Client: A methionine sits on a strand in the middle of this site on the archaeal Trm112p-like protein, and a 70-residue minibinder lies alongside it.

The target is: MNKTMTDILACPIDKNHPLELFEINEKSDIVSEGVLFCPKCTRFYPIIEEIPIMLPDELRDKKQEMEFLENFKDKLPEKIITKAKPWHL

The starting binder is: QNRMERVLRAMDRLLNQGRRDDPGAIYVRIPFARLPDFTPEEQVAAAKVLAKKNMLAVFVEGDNIFFYAV

Here is the predicted structure of the unmutated complex.
Amino acid sequence: MNKTMTDILACPIDKNHPLELFEINEKSDIVSEGVLFCPKCTRFYPIIEEIPIMLPDELRDKKQEMEFLENFKDKLPEKIITKAKPWHL
Amino acid sequence: QNRMERVLRAMDRLLNQGRRDDPGAIYVRIPFARLPDFTPEEQVAAAKVLAKKNMLAVFVEGDNIFFYAV
């Protein structure tokens, strides 16, 4: 994800803007893994293989997202890892 | 299996058409209603595959799939 996407992206649930960006990994200034976090509803949205995946709760892949949180738990804040919606560790 | 290939082809056509119709747009919007033979879950599964293939962000709001350039 290009970091300037934070100027465009809003929470798909409540339209809150801007979202908080938490970078985990990057390649050549592109975020390869990370989180977009809505401070209003406390939902997280993963960035996987440079792609932000911003889905309503009922359309998410829970298994994929829980594996993502487990893999990166040491690089993300507690408000995401233990308290975020729709699920956390 | 055949359903996943069918929804992928159908959505790929809509995505490519949207990109051709407005090359300057920052996104392509595809309502779920454009593919009434497929559930929202099937359409999102296809959209995730196409987003990765095309290096696009995938976003769902209301009854619409959005593809953004990243």

Consultant: That is target M54, whose backbone pairs with the binder's second strand. All structures here, and all verdicts on binding, are computed rather than measured.

Client: In the binder's second helix, V44 rests against target L55 and L59. Would you expect V44->G to help engagement?

Consultant: No, it should hinder engagement. No reliable pose emerges, but glycine probably gives up hydrophobic contact and loosens the helix.

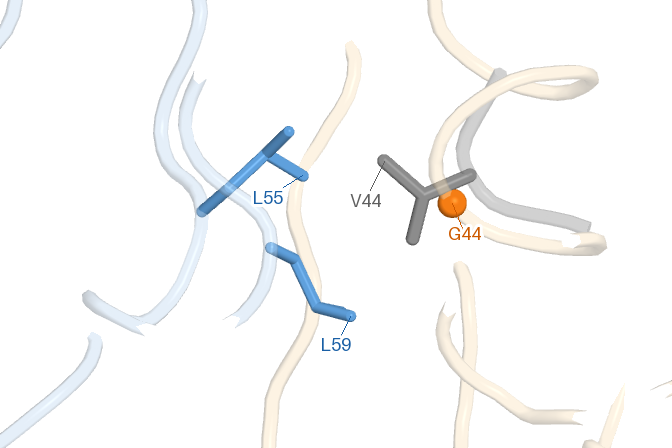
V44->G beside target L55 and L59, with the old side chain gray, the new orange and target residues blue. In every panel, a dashed line is a polar contact in that particular model; the discussion ignores those that don't recur across predictions.

Client: Binder K48, on that helix, hydrogen-bonds to target Q64. Does K48->S improve recognition?

Consultant: No, predicted recognition worsens. The binder's placement is uncertain; serine may be too short to reach the target.

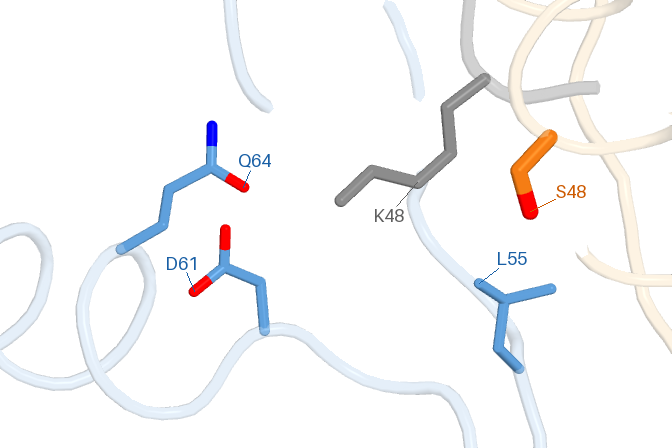
K48->S with target L55, D61 and Q64.

Client: Binder V58, in the second strand, makes backbone hydrogen bonds with target P52 and M54 and touches I53. Is weaker binding expected from V58->L?

Consultant: No, better binding is predicted, and this becomes the incumbent, on which further changes are made. Leucine keeps the backbone bonds and contacts target L55 instead, perhaps filling that hydrophobic space better, although binder V70 loses target P52.

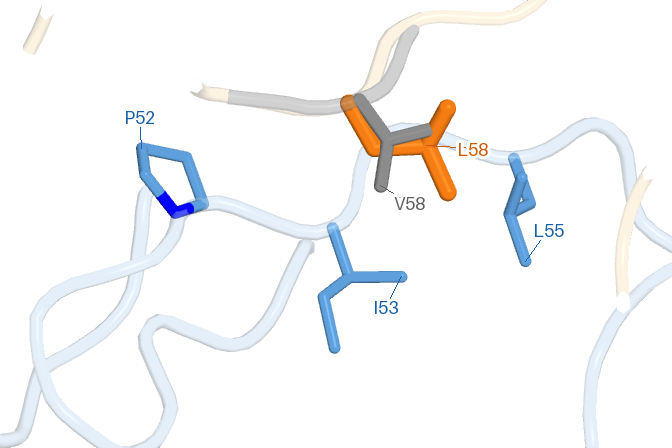
V58->L with target P52, I53 and L55.

Client: Farther along, binder E61 only grazes target P12 and K15. Is E61->L predicted to sacrifice binding strength?

Consultant: Yes, predicted strength falls sharply. Leucine grazes only P12, and binder V44 loses target L59. Glutamate's charge may be useful near that lysine.

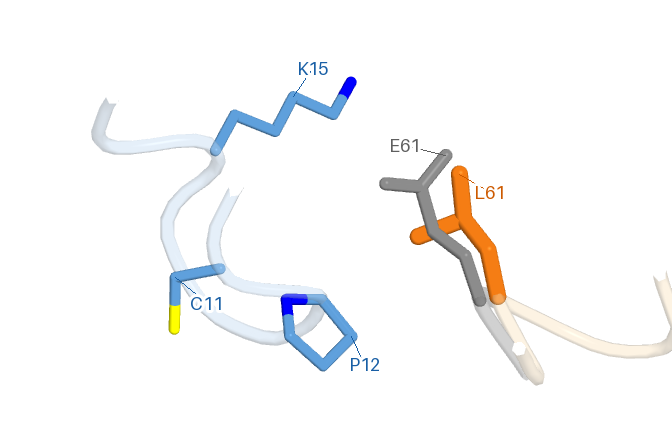
E61->L with target C11, P12 and K15.

Client: Binder A57, on the same strand, sits against target P52. Should A57->K help engagement?

Consultant: No, it should hinder it greatly. There is no dependable pose; a long, charged side chain probably suits this hydrophobic spot poorly.

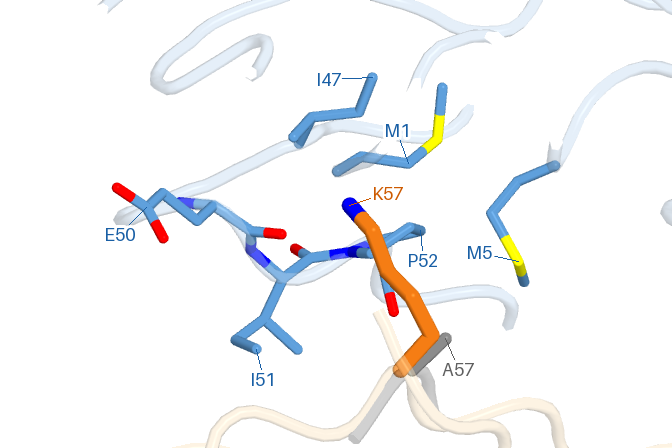
A57->K overlaid on the earlier pose, with target M1, M5, I47, E50, I51 and P52.

Client: Does A57->L, at that same P52 contact, improve recognition?

Consultant: No, modelled recognition worsens. Leucine keeps P52 and adds target L9, but its shape may fit awkwardly.

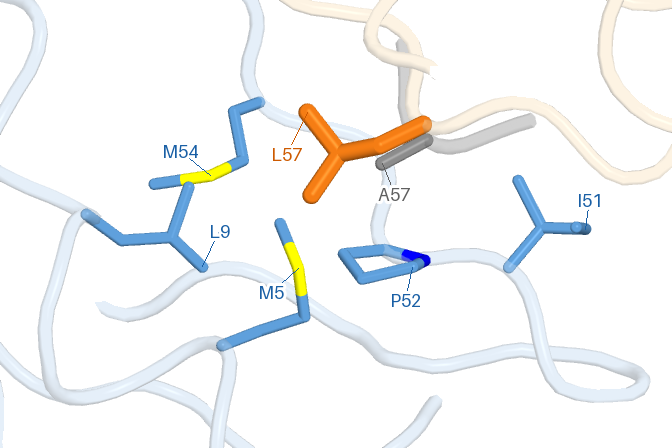
A57->L with target M5, L9, I51, P52 and M54.

Client: Binder L56, in a loop, just brushes target I51. Is the L56->I variant expected to bind less well than the incumbent?

Consultant: Yes, much weaker binding is predicted. Isoleucine still brushes I51, and binder V70 gains target M5, so the contacts don't explain the loss.

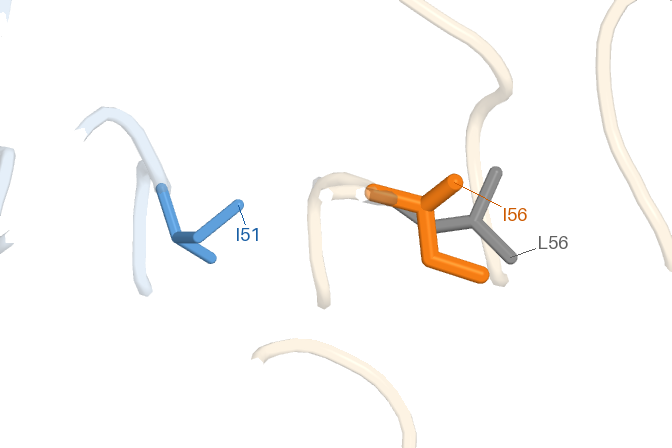
L56->I with target I51.

Client: Back at binder A57, against target P52, does A57->I sacrifice strength?

Consultant: No, predicted strength is preserved, though alanine stays. Isoleucine touches target M5, L9 and P52. Its branching may suit a strand better than leucine's, yet the extra contacts bring no gain.

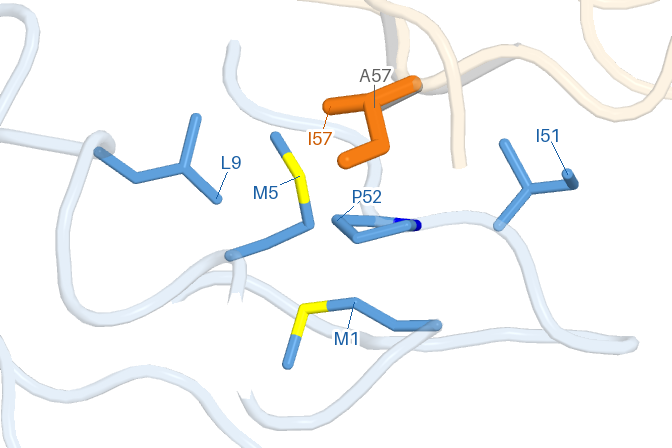
A57->I with target M1, M5, L9, I51 and P52.

Client: Binder V60 pairs its backbone with target M54 and nestles against L55 and P56. Would you expect V60->L to help?

Consultant: No, it should hinder engagement severely. No trustworthy pose results; the space may be too tight for leucine.

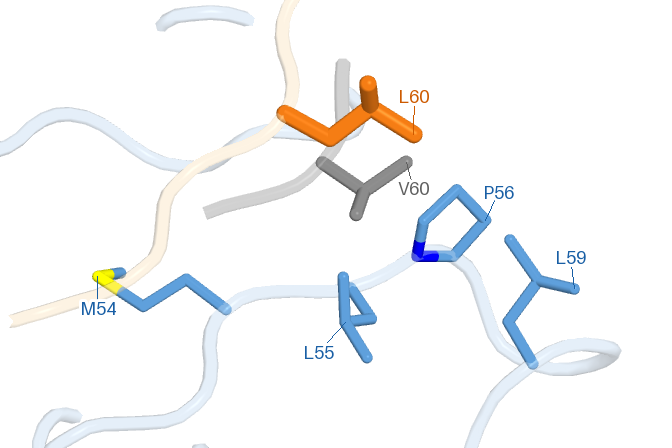
V60->L with target M54, L55, P56 and L59.

Client: Does V44->A, trimming the binder's contact with target L55 and L59, improve recognition?

Consultant: No, computed recognition is unaffected, and valine stays. Alanine retains L59, while binder K48 gains target I53. Unlike glycine, a small helix-favoring side chain seems sufficient.

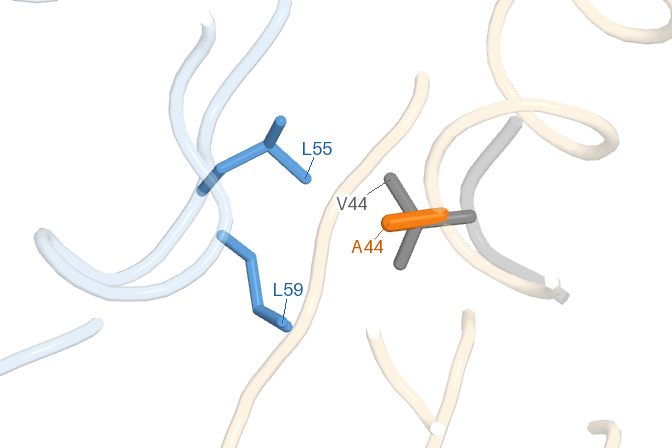
V44->A with target L55 and L59.

Client: Is weaker binding predicted for L56->Q, where the binder's leucine skims target I51?

Consultant: Yes, weaker binding is expected. Glutamine skims I51 too. With isoleucine also unfavorable, leucine may be supporting the binder's own loop shape.

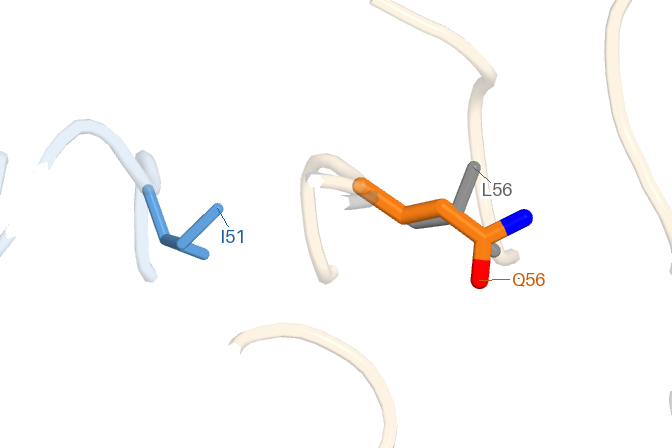
L56->Q with target I51.

Client: The binder's terminal V70 lightly touches target N2 and M5. Does V70->Q sacrifice strength?

Consultant: No, predicted strength improves greatly, and Q70 joins L58 in the incumbent. Glutamine hydrogen-bonds to the backbones of target N2 and E50 and lies against M5, probably anchoring the binder's end with bonds that valine's side chain cannot make.

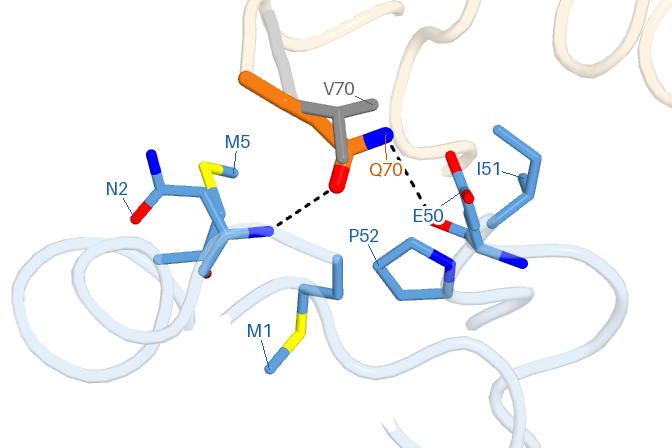
V70->Q with target M1, N2, M5, E50, I51 and P52.

Client: Should V60->E help engagement, where the binder's valine contacts target M54, L55 and P56?

Consultant: No, it should hinder it badly. The pose is unresolved, but burying a carboxylate among hydrophobic residues is probably costly.

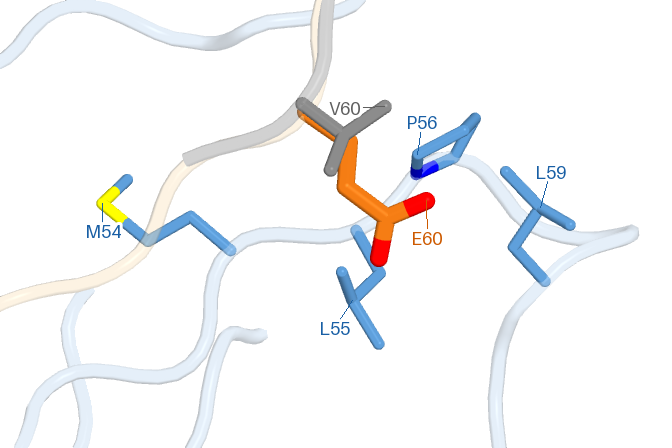
V60->E overlaid on the earlier pose, with target M54, L55, P56 and L59.

Client: Does the opposite charge at those contacts, V60->R, improve recognition?

Consultant: No, predicted recognition is far worse, again without a reliable pose. Leucine, glutamate and arginine together suggest that this position needs something both compact and nonpolar.

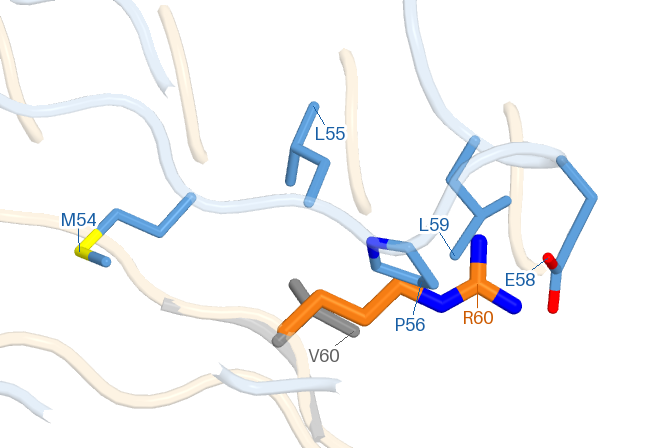
V60->R overlaid on the earlier pose, with target M54, L55, P56, E58 and L59.

Client: Next door on the strand, binder F59 contacts target P12 and M54. Is the F59->V variant expected to bind less well than the incumbent?

Consultant: No, better binding is predicted, so V59 is carried forward. Valine keeps M54, and binder E61 now settles against target P12. A smaller, strand-favoring residue may let the strand seat more closely.

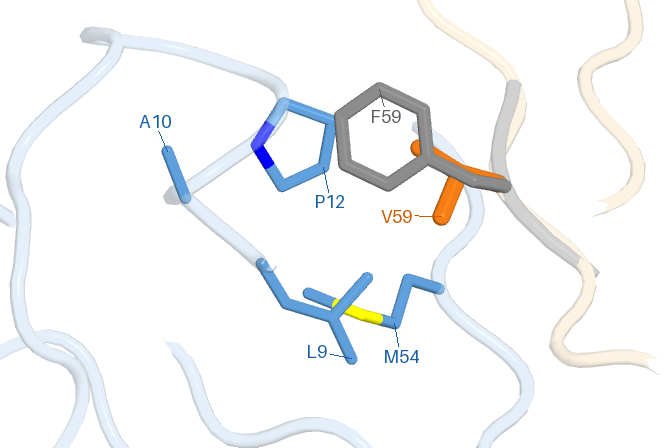
F59->V with target L9, A10, P12 and M54.

Client: Binder M55, in a loop, leans on target E50 and I51. Does M55->Y sacrifice strength?

Consultant: No, modelled strength is preserved, and methionine stays. Tyrosine contacts only E50, so touching I51 from here may be dispensable.

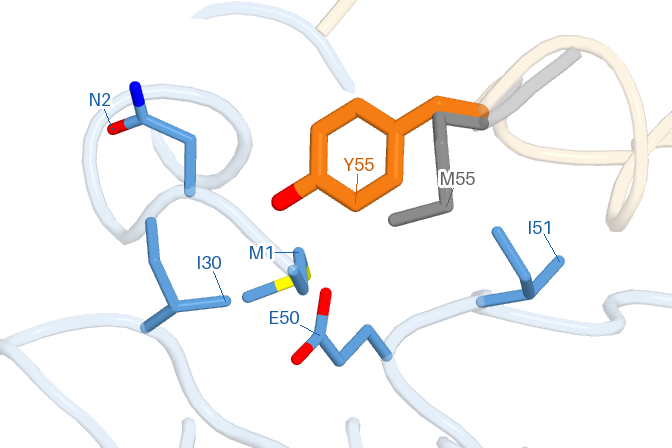
M55->Y with target M1, N2, I30, E50 and I51.

Client: Would you expect K48->R to help, where the binder's lysine hydrogen-bonds to target Q64?

Consultant: No, predicted engagement seems unaffected, so lysine stays. Arginine keeps the bond, while binder K52 loses its packing against target E49. Unlike serine, arginine preserves length and positive charge, which may be enough.

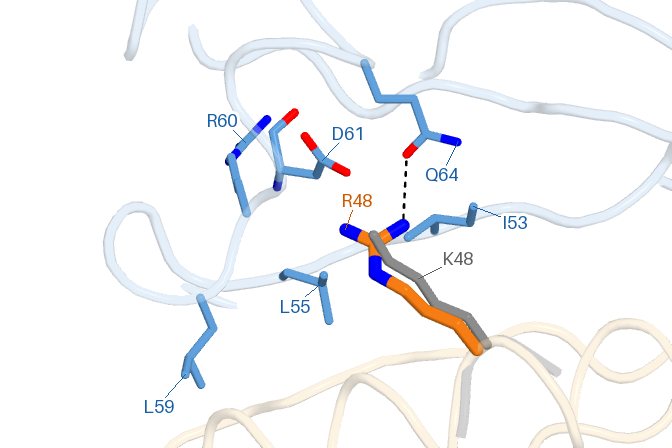
K48->R with target I53, L55, L59, R60, D61 and Q64.

Client: Binder P40, in the second helix, hardly reaches target L59. Does P40->T improve recognition?

Consultant: No, computed recognition is about the same in this trial, and proline stays. Threonine is equally peripheral. Binder F32 loses target L59 and binder K48 loses its bond to target Q64, suggesting that neither contact is essential.

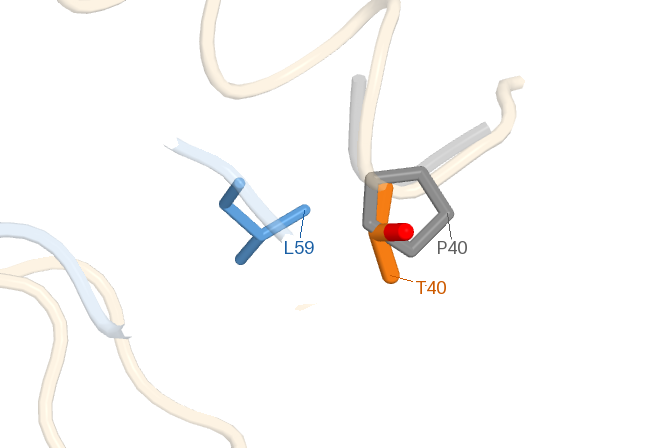
P40->T with target L59.

Client: Which design comes out best overall?

Consultant: The incumbent carrying V58->L, V70->Q and F59->V. It is predicted to bind far better than the start, with a confidently modelled interface.

Its sequence is: QNRMERVLRAMDRLLNQGRRDDPGAIYVRIPFARLPDFTPEEQVAAAKVLAKKNMLALVVEGDNIFFYAQ

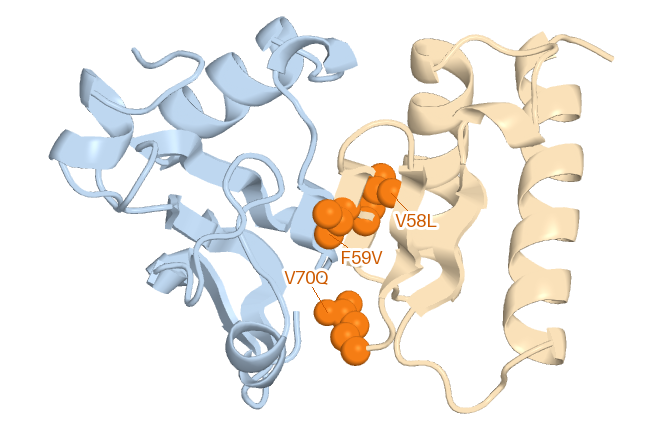
The final complex, with the target pale blue, the binder pale orange and side chains that differ from the start as orange spheres.

Client: So what does this target want from a binder?

Consultant: The predictions favor a strand that pairs with the backbone of target P52 and M54 through binder positions 58 and 60. Along it, side chains need individual sizing: alanine or isoleucine at 57, leucine at 58 to reach target L55, and compact valines at 59 and 60. They also favor glutamate at 61, near target P12 and K15, and glutamine at 70 to bond with the target's backbone.

From the binder's helix, they favor valine or alanine at 44 against target L59, and a long, positive residue at 48. Binder K52 forms a salt bridge with target E49, though no trial tests its value. Binder positions 40 and 55 each tolerate the one alternative tried.

The changes to avoid, on these predictions, are charge or extra bulk at 60, lysine or leucine at 57, leucine at 61, glycine at 44 and serine at 48. Binder L56 is also best kept, however little of the target it touches.